# Reshaping a nanobody interface against an HPt domain

The starting design was a 123-residue nanobody modelled against the helices of an HPt domain-containing protein from Pseudomonadaceae. All structures here were computed, so every effect on binding is a prediction, not a measurement.

Target: MNEIHLDRDVLSTLKEVMEDGYLELLDTFLNDSEARLRVLHEARDAERLSATAHSFKGSSSNMGAIRLAELCGELEQRAKQPSLGGIEKLVSEIDSEFAHVRNLCREERESFHC

Starting nanobody: ELQLVESGGGLVQAGGSLTVSCAASGFSLLLYNVGWSRQAPGKERELVAAIVVPDTTNYADTVKGRFTISRDNAKNTLYLQMNSLKPEDTAMYYCAAIDDMWGPFELEDVYYWGQGTQVTVSG

This is the structural model for those sequences.
């Protein structure tokens, strides 16, 4: 369901409260997420992976990207373990989930201009 | 690295003005509840001002009308403009962020802290 990828009730609340700032919020989220995802793909150490996953979890949760936030939370916990085995698969899952979220955010953005 | 770095503190005379800044790296301030706290010598840390979503801004009663919090999203920088400064405003000023924007700004919820910038008001 699209709600697990992006909670439209959360976005509707943000749209009402932020008014003119809503589009900047959506664009900021997308740009910030792209940058964090790049770090997740490039990082080779647990500290950087964990810290980036934590902040990505926070921003995703705040925007209603529920599954993305859950995956980031899993990565954060996995990066705190002694071995980083399996991290590449989880980062790939985050990448795929963000693709869903990105598409839904772009649809939301286009609908706002209409 | 995920960091908050304050700057702009200094010595100022009572009645004067000062702006302190907080540069964030590794995350976008717009996506979080953000704010300033301060700690005077021998006192507990206290909230000064915050920008929260869905709310806009909140101020401690002791600074209302004198201090203004703002955020420059392009620079990813939080500011505190302090006017009509008093000796009791002397404190270490800390930038803070909470990774959950859905709620009030409470100091016990802060996840990201800066190292602080000293503001000293004389006279």
């Amino acid at each position: 369901m699209n709600e697990i990828h992006l909670d439209r009730d959360v976005l509707s609340t943000l749209k009402e409260v932020m008014e003119d700032g809503y589009l900047e919020l959506l664009d900021t989220f997308l740009n910030d997420s792209e940058a964090r995802l790049r770090v997740l793909h490039e990082a080779r150490d647990a500290e950087r992976l964990s810290a980036t996953a934590h902040s990505f979890k926070g921003s995703s949760s705040n925007m209603g990207a529920i599954r993305l936030a859950e995956l980031c939370g899993e990565l954060e916990q996995r990066a705190k373990q002694p071995s980083l085995g399996g991290i590449e698969k989880l980062v790939s899952e985050i990448d795929s989930e963000f693709a869903h979220v990105r598409n839904l955010c772009r649809e939301e953005r286009e609908s706002f201009h209409c | 690295e995920l960091q908050l770095v304050e700057s702009g503190g200094g010595l100022v005379q009572a009645g004067g003005s000062l702006t302190v800044s907080c540069a964030a790296s590794g995350f976008s301030l717009l996506l979080y509840n953000v704010g300033w706290s301060r700690q005077a010598p021998g006192k507990e840390r206290e909230l000064v001002a915050a920008i929260v979503v869905p709310d806009t801004t909140n101020y401690a009663d002791t600074v209302k009308g004198r201090f203004t919090i703002s955020r420059d999203n392009a620079k990813n920088t939080l500011y505190l403009q302090m006017n009509s400064l008093k000796p009791e405003d002397t404190a270490m000023y800390y930038c803070a962020a909470i990774d959950d924007m859905w709620g009030p700004f409470e100091l016990e919820d802060v996840y990201y802290w800066g190292q602080g910038t000293q503001v000293t008001v004389s006279g």

Numbering runs sequentially along each chain and follows no antibody scheme. In the binder's CDR1, Leu30 lay against target Glu24, Leu25 and Thr28, and Leu31 against Thr28, Phe29, Asp32 and Ser59. Binder Gly26, Ser28 and Tyr32 hydrogen-bonded to target Arg36, Asp32 and Ser55, respectively. CDR2 met target Val17 through Pro54, while CDR3 reached target His54, Asn62 and the patch around Leu14.

## Round 1: Leu31Thr

The thing to know about Leu31Thr is that it weakened the predicted interaction with the target. Threonine kept the backbone hydrogen bond to target Asn62 but lost leucine's packing against Thr28, Phe29, Asp32 and Ser59. Binder Asn73 also lost its bond to target Glu24. The shorter, more polar side chain probably left this site underfilled, and leucine stayed.

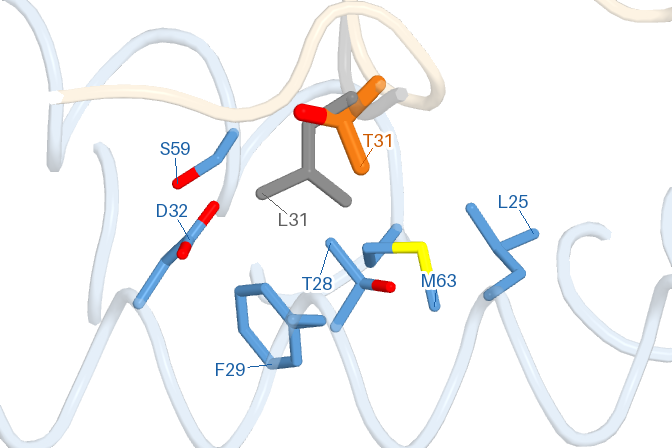
Leu31Thr, with the old side chain gray, the new one orange, and target residues including Thr28, Phe29, Asp32 and Ser59 blue. Dashes in these pictures mark polar contacts in a single prediction; the description keeps to bonds found in a majority of the models.

## Round 2: Met101Val

In the model, the Met101Val variant looked like neither a better nor a worse binder than the starting design. Methionine in CDR3 had rested against target Asn62 and bonded to it through the backbone, whereas valine only grazed it. New packing between binder Pro54 and target Leu14 may have compensated. Methionine was retained.

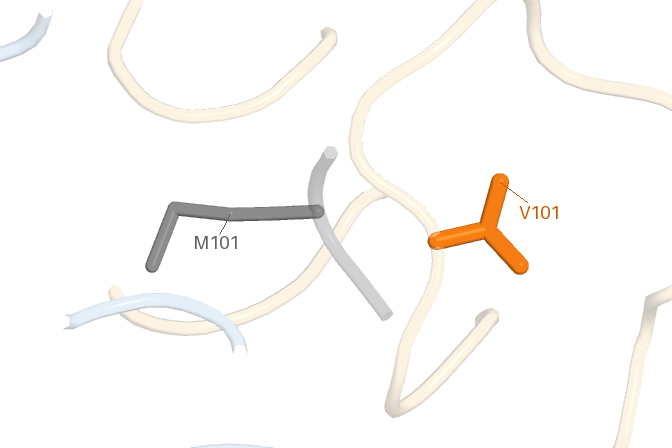
Met101Val, with the old binder superimposed on the new pose.

## Round 3: Asp100His

Relative to the starting design, Asp100His gave a predicted equivalent binder. Either side chain merely brushed target Asn62, suggesting that this CDR3 position contributed little directly. A salt bridge appeared between binder Glu1 and target Arg48 without evident benefit, and the substitution was set aside.

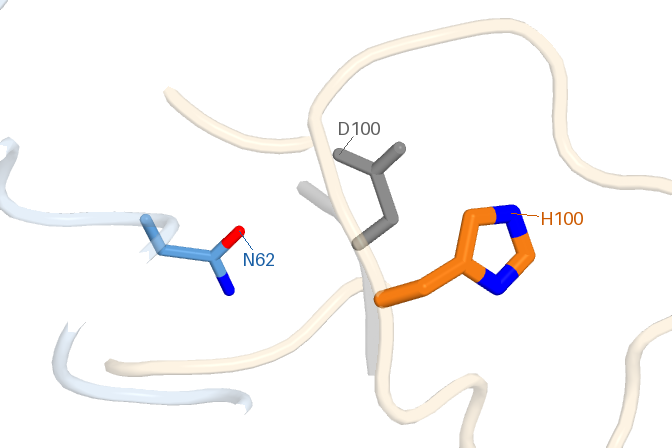
Asp100His beside target Asn62.

## Round 4: Leu30Tyr

The complex bearing Leu30Tyr was predicted to be tighter than the starting one. Tyrosine preserved the contacts with target Glu24, Leu25 and Thr28, extended to Met18, and hydrogen-bonded to the Gly21 backbone. Its longer, hydroxyl-tipped ring apparently suited this partly hydrophobic, partly polar surface, although binder Leu31 lost its packing against target Ser59. This variant became the best design so far.

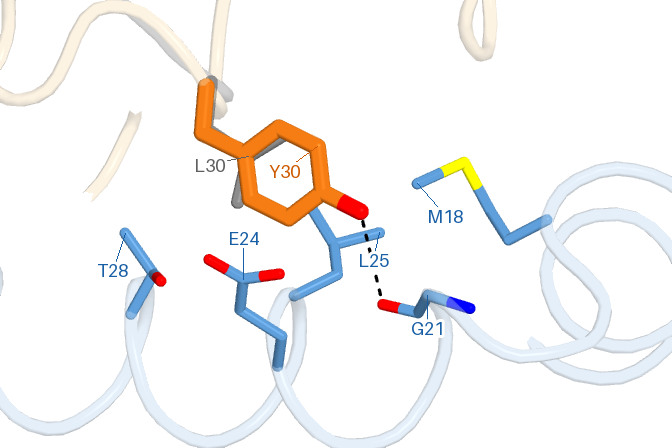
Leu30Tyr among target Met18, Gly21, Glu24, Leu25 and Thr28.

## Round 5: Trp102Phe

Predicted affinity after Trp102Phe stood below that of the best design so far. The CDR3 tryptophan had covered target Thr13 and Leu14 and hydrogen-bonded to the Asn62 backbone. Phenylalanine touched Leu14 and Asn62 but gave up Thr13 and the bond. Its smaller ring lacks the indole NH donor, a plausible reason for the decline. Tryptophan stayed.

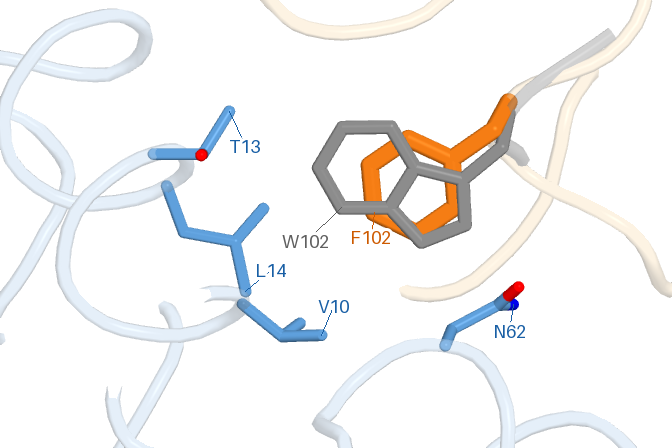
Trp102Phe with target Val10, Thr13, Leu14 and Asn62.

## Round 6: Tyr112Glu

Tyr112Glu weakened the modelled interaction and was dropped. The CDR3 tyrosine had only skimmed target His54 and Ser55, and glutamate made no lasting contact, while binder Leu31 regained target Ser59. These small changes do not explain the result.

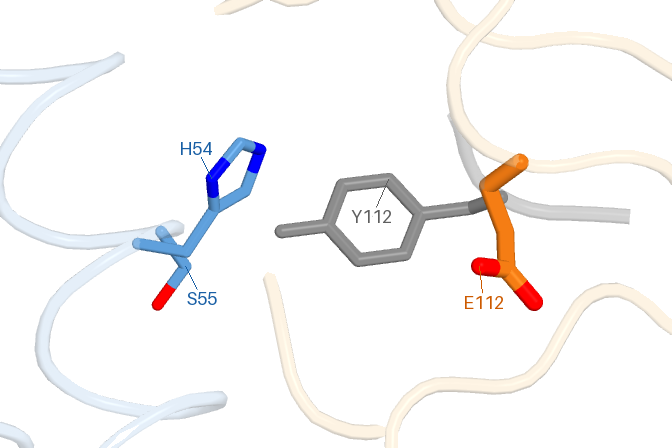
Tyr112Glu near target His54 and Ser55.

## Round 7: Pro54Gly

The Pro54Gly variant looked, by prediction, like a better binder than the best design so far. Proline had pressed against target Val17, whereas glycine lay only lightly on Val17 and Met18. Elsewhere, binder Leu31 recovered its packing against target Ser59. Removing proline's backbone constraint may have let CDR2 settle more comfortably. Gly54 was carried forward with Tyr30.

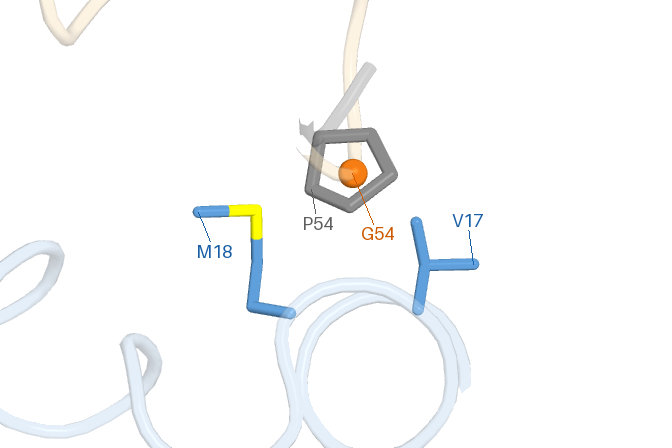
Pro54Gly beside target Val17 and Met18.

## Round 8: Asn33Gly

Relative to the best design so far, Asn33Gly made the nanobody a better predicted binder. Neither residue at this CDR1 position held a steady target contact, so the effect was probably indirect, with glycine giving neighbouring loops room to adjust. Binder Val53 gained packing against target Met18, binder Asp99 against target His54, and binder Asn73 formed a hydrogen bond to target Thr28. Binder Tyr30 lost its bond to the target Gly21 backbone, and binder Tyr32 its bond to the target Ser55 side chain. Gly33 joined Tyr30 and Gly54.

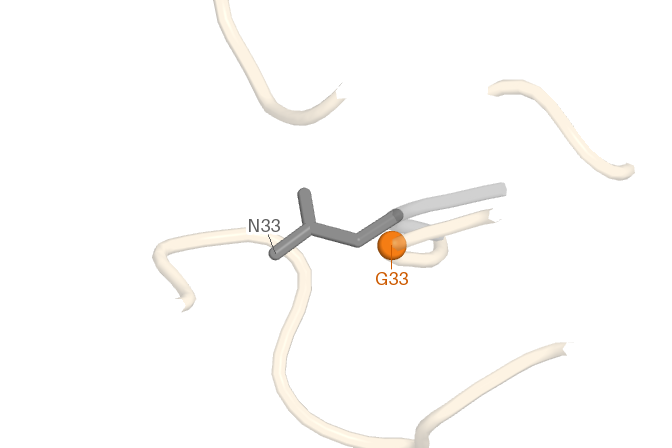
Close-up of Asn33Gly in the binder.

## Round 9: Tyr111Gly

The complex bearing Tyr111Gly was expected to be looser than with the best design so far. The CDR3 tyrosine had leaned on target His54, and glycine, with no side chain, offered nothing in its place. Losing that aromatic surface was the likely cost, and tyrosine was kept.

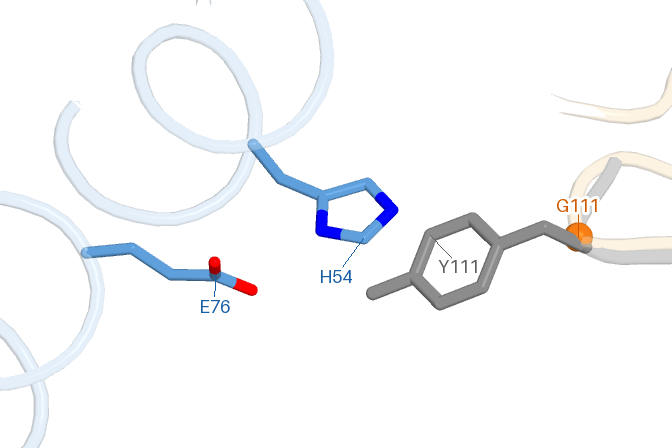
Tyr111Gly with target His54 and Glu76.

## Round 10: Leu31Arg

Computed affinity after Leu31Arg stood far below that of the best design so far. The variant could not be placed reliably on the target, so its contacts are unknown. Leucine had nestled among target Thr28, Phe29, Asp32 and Ser59, where a long, charged side chain probably could not fit, even with an aspartate nearby. The substitution was discarded.

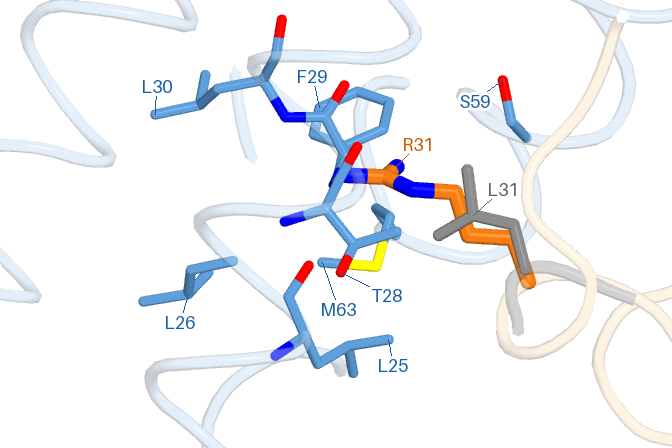
Leu31Arg superimposed on the earlier design's pose, with target residues including Leu25, Thr28, Phe29, Ser59 and Met63.

## Round 11: Tyr111Arg

Tyr111Arg was predicted to weaken the interaction and was not kept. Arginine lay against target His54, as tyrosine had, and added a hydrogen bond to it. However, binder Leu2 and Asp99 lost their packing against target Ala51 and His54, respectively, and binder Tyr32 lost its bond to the target Ser55 backbone. As with glycine, the aromatic ring seemed hard to replace.

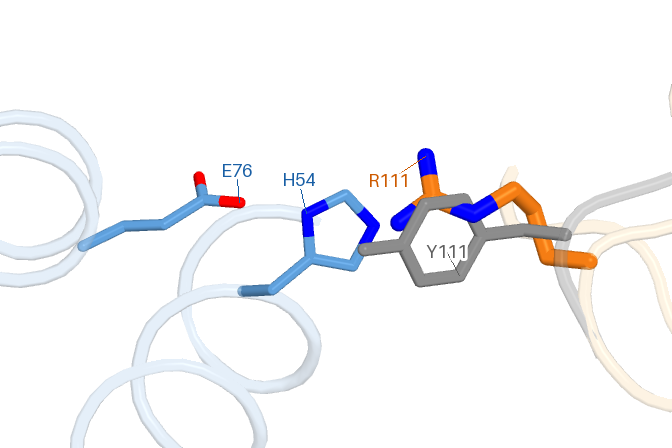
Tyr111Arg with target His54 and Glu76.

## Round 12: Tyr112Arg

The modelled Tyr112Arg variant looked no better or worse than the best design so far. Tyrosine's faint contacts with target His54 and Ser55 vanished. Binder Tyr32 gained a bond to target Ser55 and packing against Gly58, while binder Met101 lost target Leu14 and binder Trp102 lost its bond to target Asn62. Since arginine was tolerated without steady contact, glutamate's earlier penalty may have reflected its negative charge. Tyrosine remained.

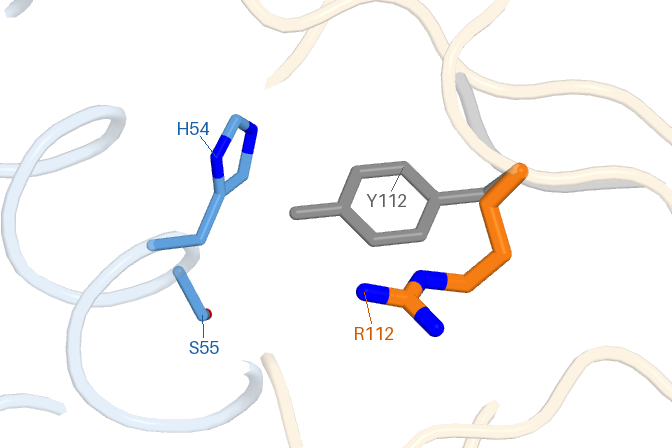
Tyr112Arg near target His54 and Ser55.

## Round 13: Phe27Pro

Relative to the best design so far, Phe27Pro gave a poorer predicted binder. Both residues only grazed target Asp32 and Arg36. Yet binder Ser28 lost its side-chain bond and packing with target Asp32, and binder Leu2 lost target Ala51, although binder Trp102 gained packing against target Asn62. Phenylalanine, which was retained, may have supported the shape of CDR1.

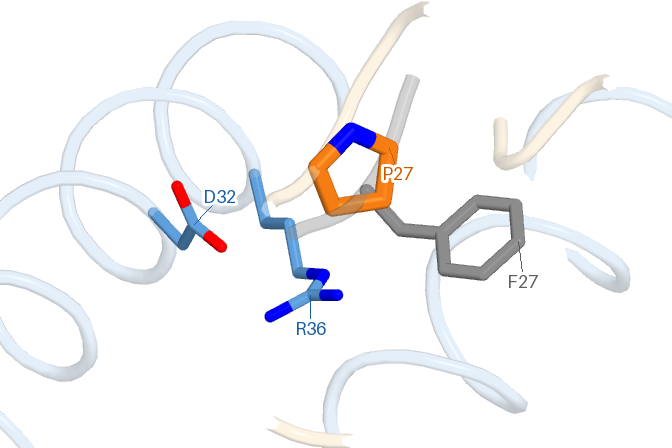
Phe27Pro near target Asp32 and Arg36.

## Round 14: Leu31Ser

The complex bearing Leu31Ser was predicted to be looser than with the best design so far. Like threonine, serine kept only the backbone bond to target Asn62, presumably being too small to fill leucine's site. The binder's Leu2 and Ser28 suffered the same losses as in round 13. New contacts from binder Tyr30, Met101 and Trp102 to target Gly21, Leu25 and Asn62, respectively, did not appear to compensate. Leucine stayed.

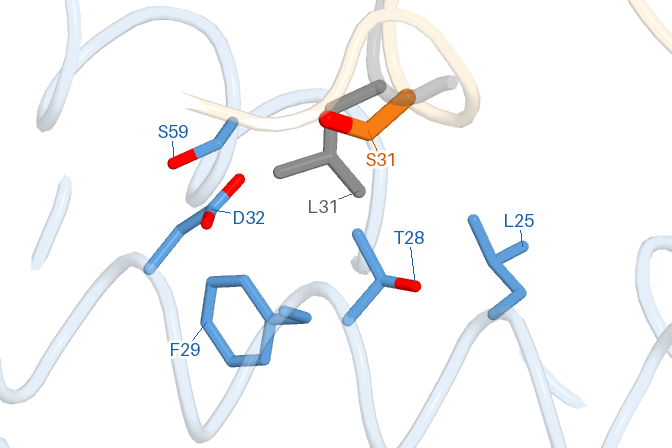
Leu31Ser among target Leu25, Thr28, Phe29, Asp32 and Ser59.

## Round 15: Phe27Asn

Predicted affinity after Phe27Asn stood below that of the best design so far. Asparagine hydrogen-bonded to target Arg36, which phenylalanine had scarcely reached, and binder Trp102 gained packing against target Asn62. But binder Leu2 again left target Ala51, and binder Ser28 lost its side-chain bond and packing with target Asp32, consistent with a less well supported loop. The substitution was dropped.

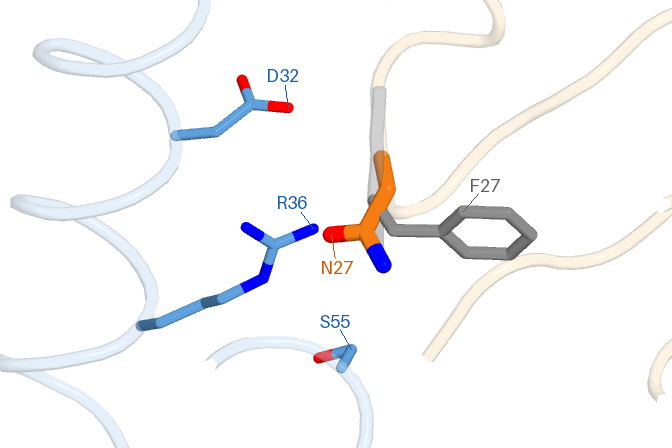
Phe27Asn with target Asp32, Arg36 and Ser55.

## Round 16: Gly26Glu

Gly26Glu left the predicted interaction essentially unchanged. Glutamate kept this CDR1 position's backbone bond to target Arg36 and added a salt bridge to Arg48. Surface ion pairs often barely repay the cost of displacing water, which may have applied here. Glycine was retained.

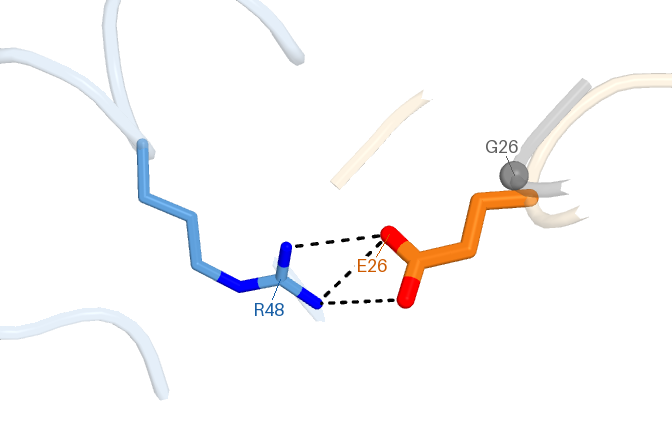
Gly26Glu beside target Arg48.

## Round 17: Phe27His

In the model, Phe27His looked like a far worse binder than the best design so far. Unlike phenylalanine, histidine both packed against and hydrogen-bonded to target Arg36. The binder's Trp102 gain and its Leu2 and Ser28 losses matched those seen with proline and asparagine. This again suggested a structural role for phenylalanine, which stayed, though the contacts do not explain why histidine cost so much more.

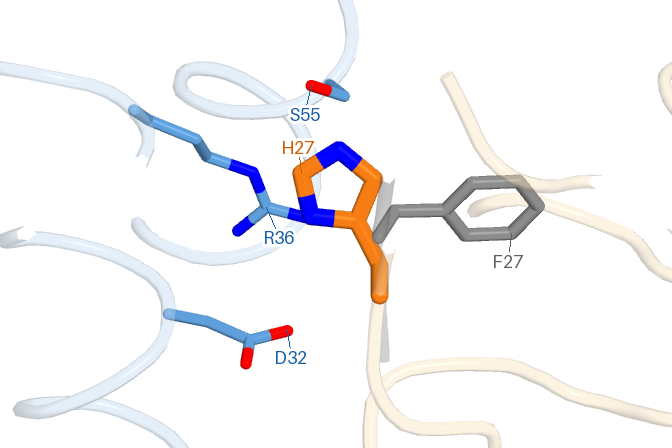
Phe27His with target Asp32, Arg36 and Ser55.

## The resulting design and what the target favors

The best design overall carried Leu30Tyr/Asn33Gly/Pro54Gly. It was predicted to bind far better than the start, with a confidently modelled interface.

Final nanobody: ELQLVESGGGLVQAGGSLTVSCAASGFSLYLYGVGWSRQAPGKERELVAAIVVGDTTNYADTVKGRFTISRDNAKNTLYLQMNSLKPEDTAMYYCAAIDDMWGPFELEDVYYWGQGTQVTVSG

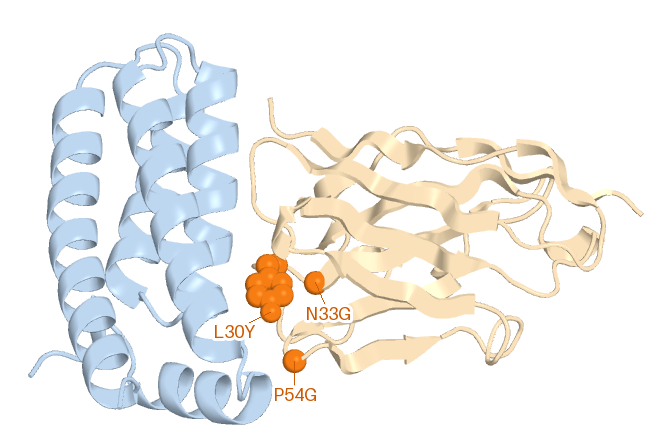
The final complex, with the target pale blue, the binder pale orange, and the substitutions Leu30Tyr/Asn33Gly/Pro54Gly as orange spheres.

The predictions favor a binder anchored by hydrophobic and aromatic side chains. Leucine suits position 31, beside target Phe29, and tyrosine suits position 30, spanning target Met18, Glu24, Leu25 and Thr28. In CDR3, they favor Trp102 against target Thr13 and Leu14, with its bond to the Asn62 backbone, and Tyr111 against target His54. Around these anchors they favor binder Phe27, Gly33 and Gly54, which probably act through loop shape.

They argue against small polar residues or arginine at binder position 31, glutamate at 112, and the tested replacements for Phe27, Trp102 and Tyr111. The substitutions at 26, 100 and 101, and arginine at 112, made little predicted difference. An added hydrogen bond or salt bridge did not ensure better predicted binding, so a new contact is best judged alongside whatever it disturbs nearby.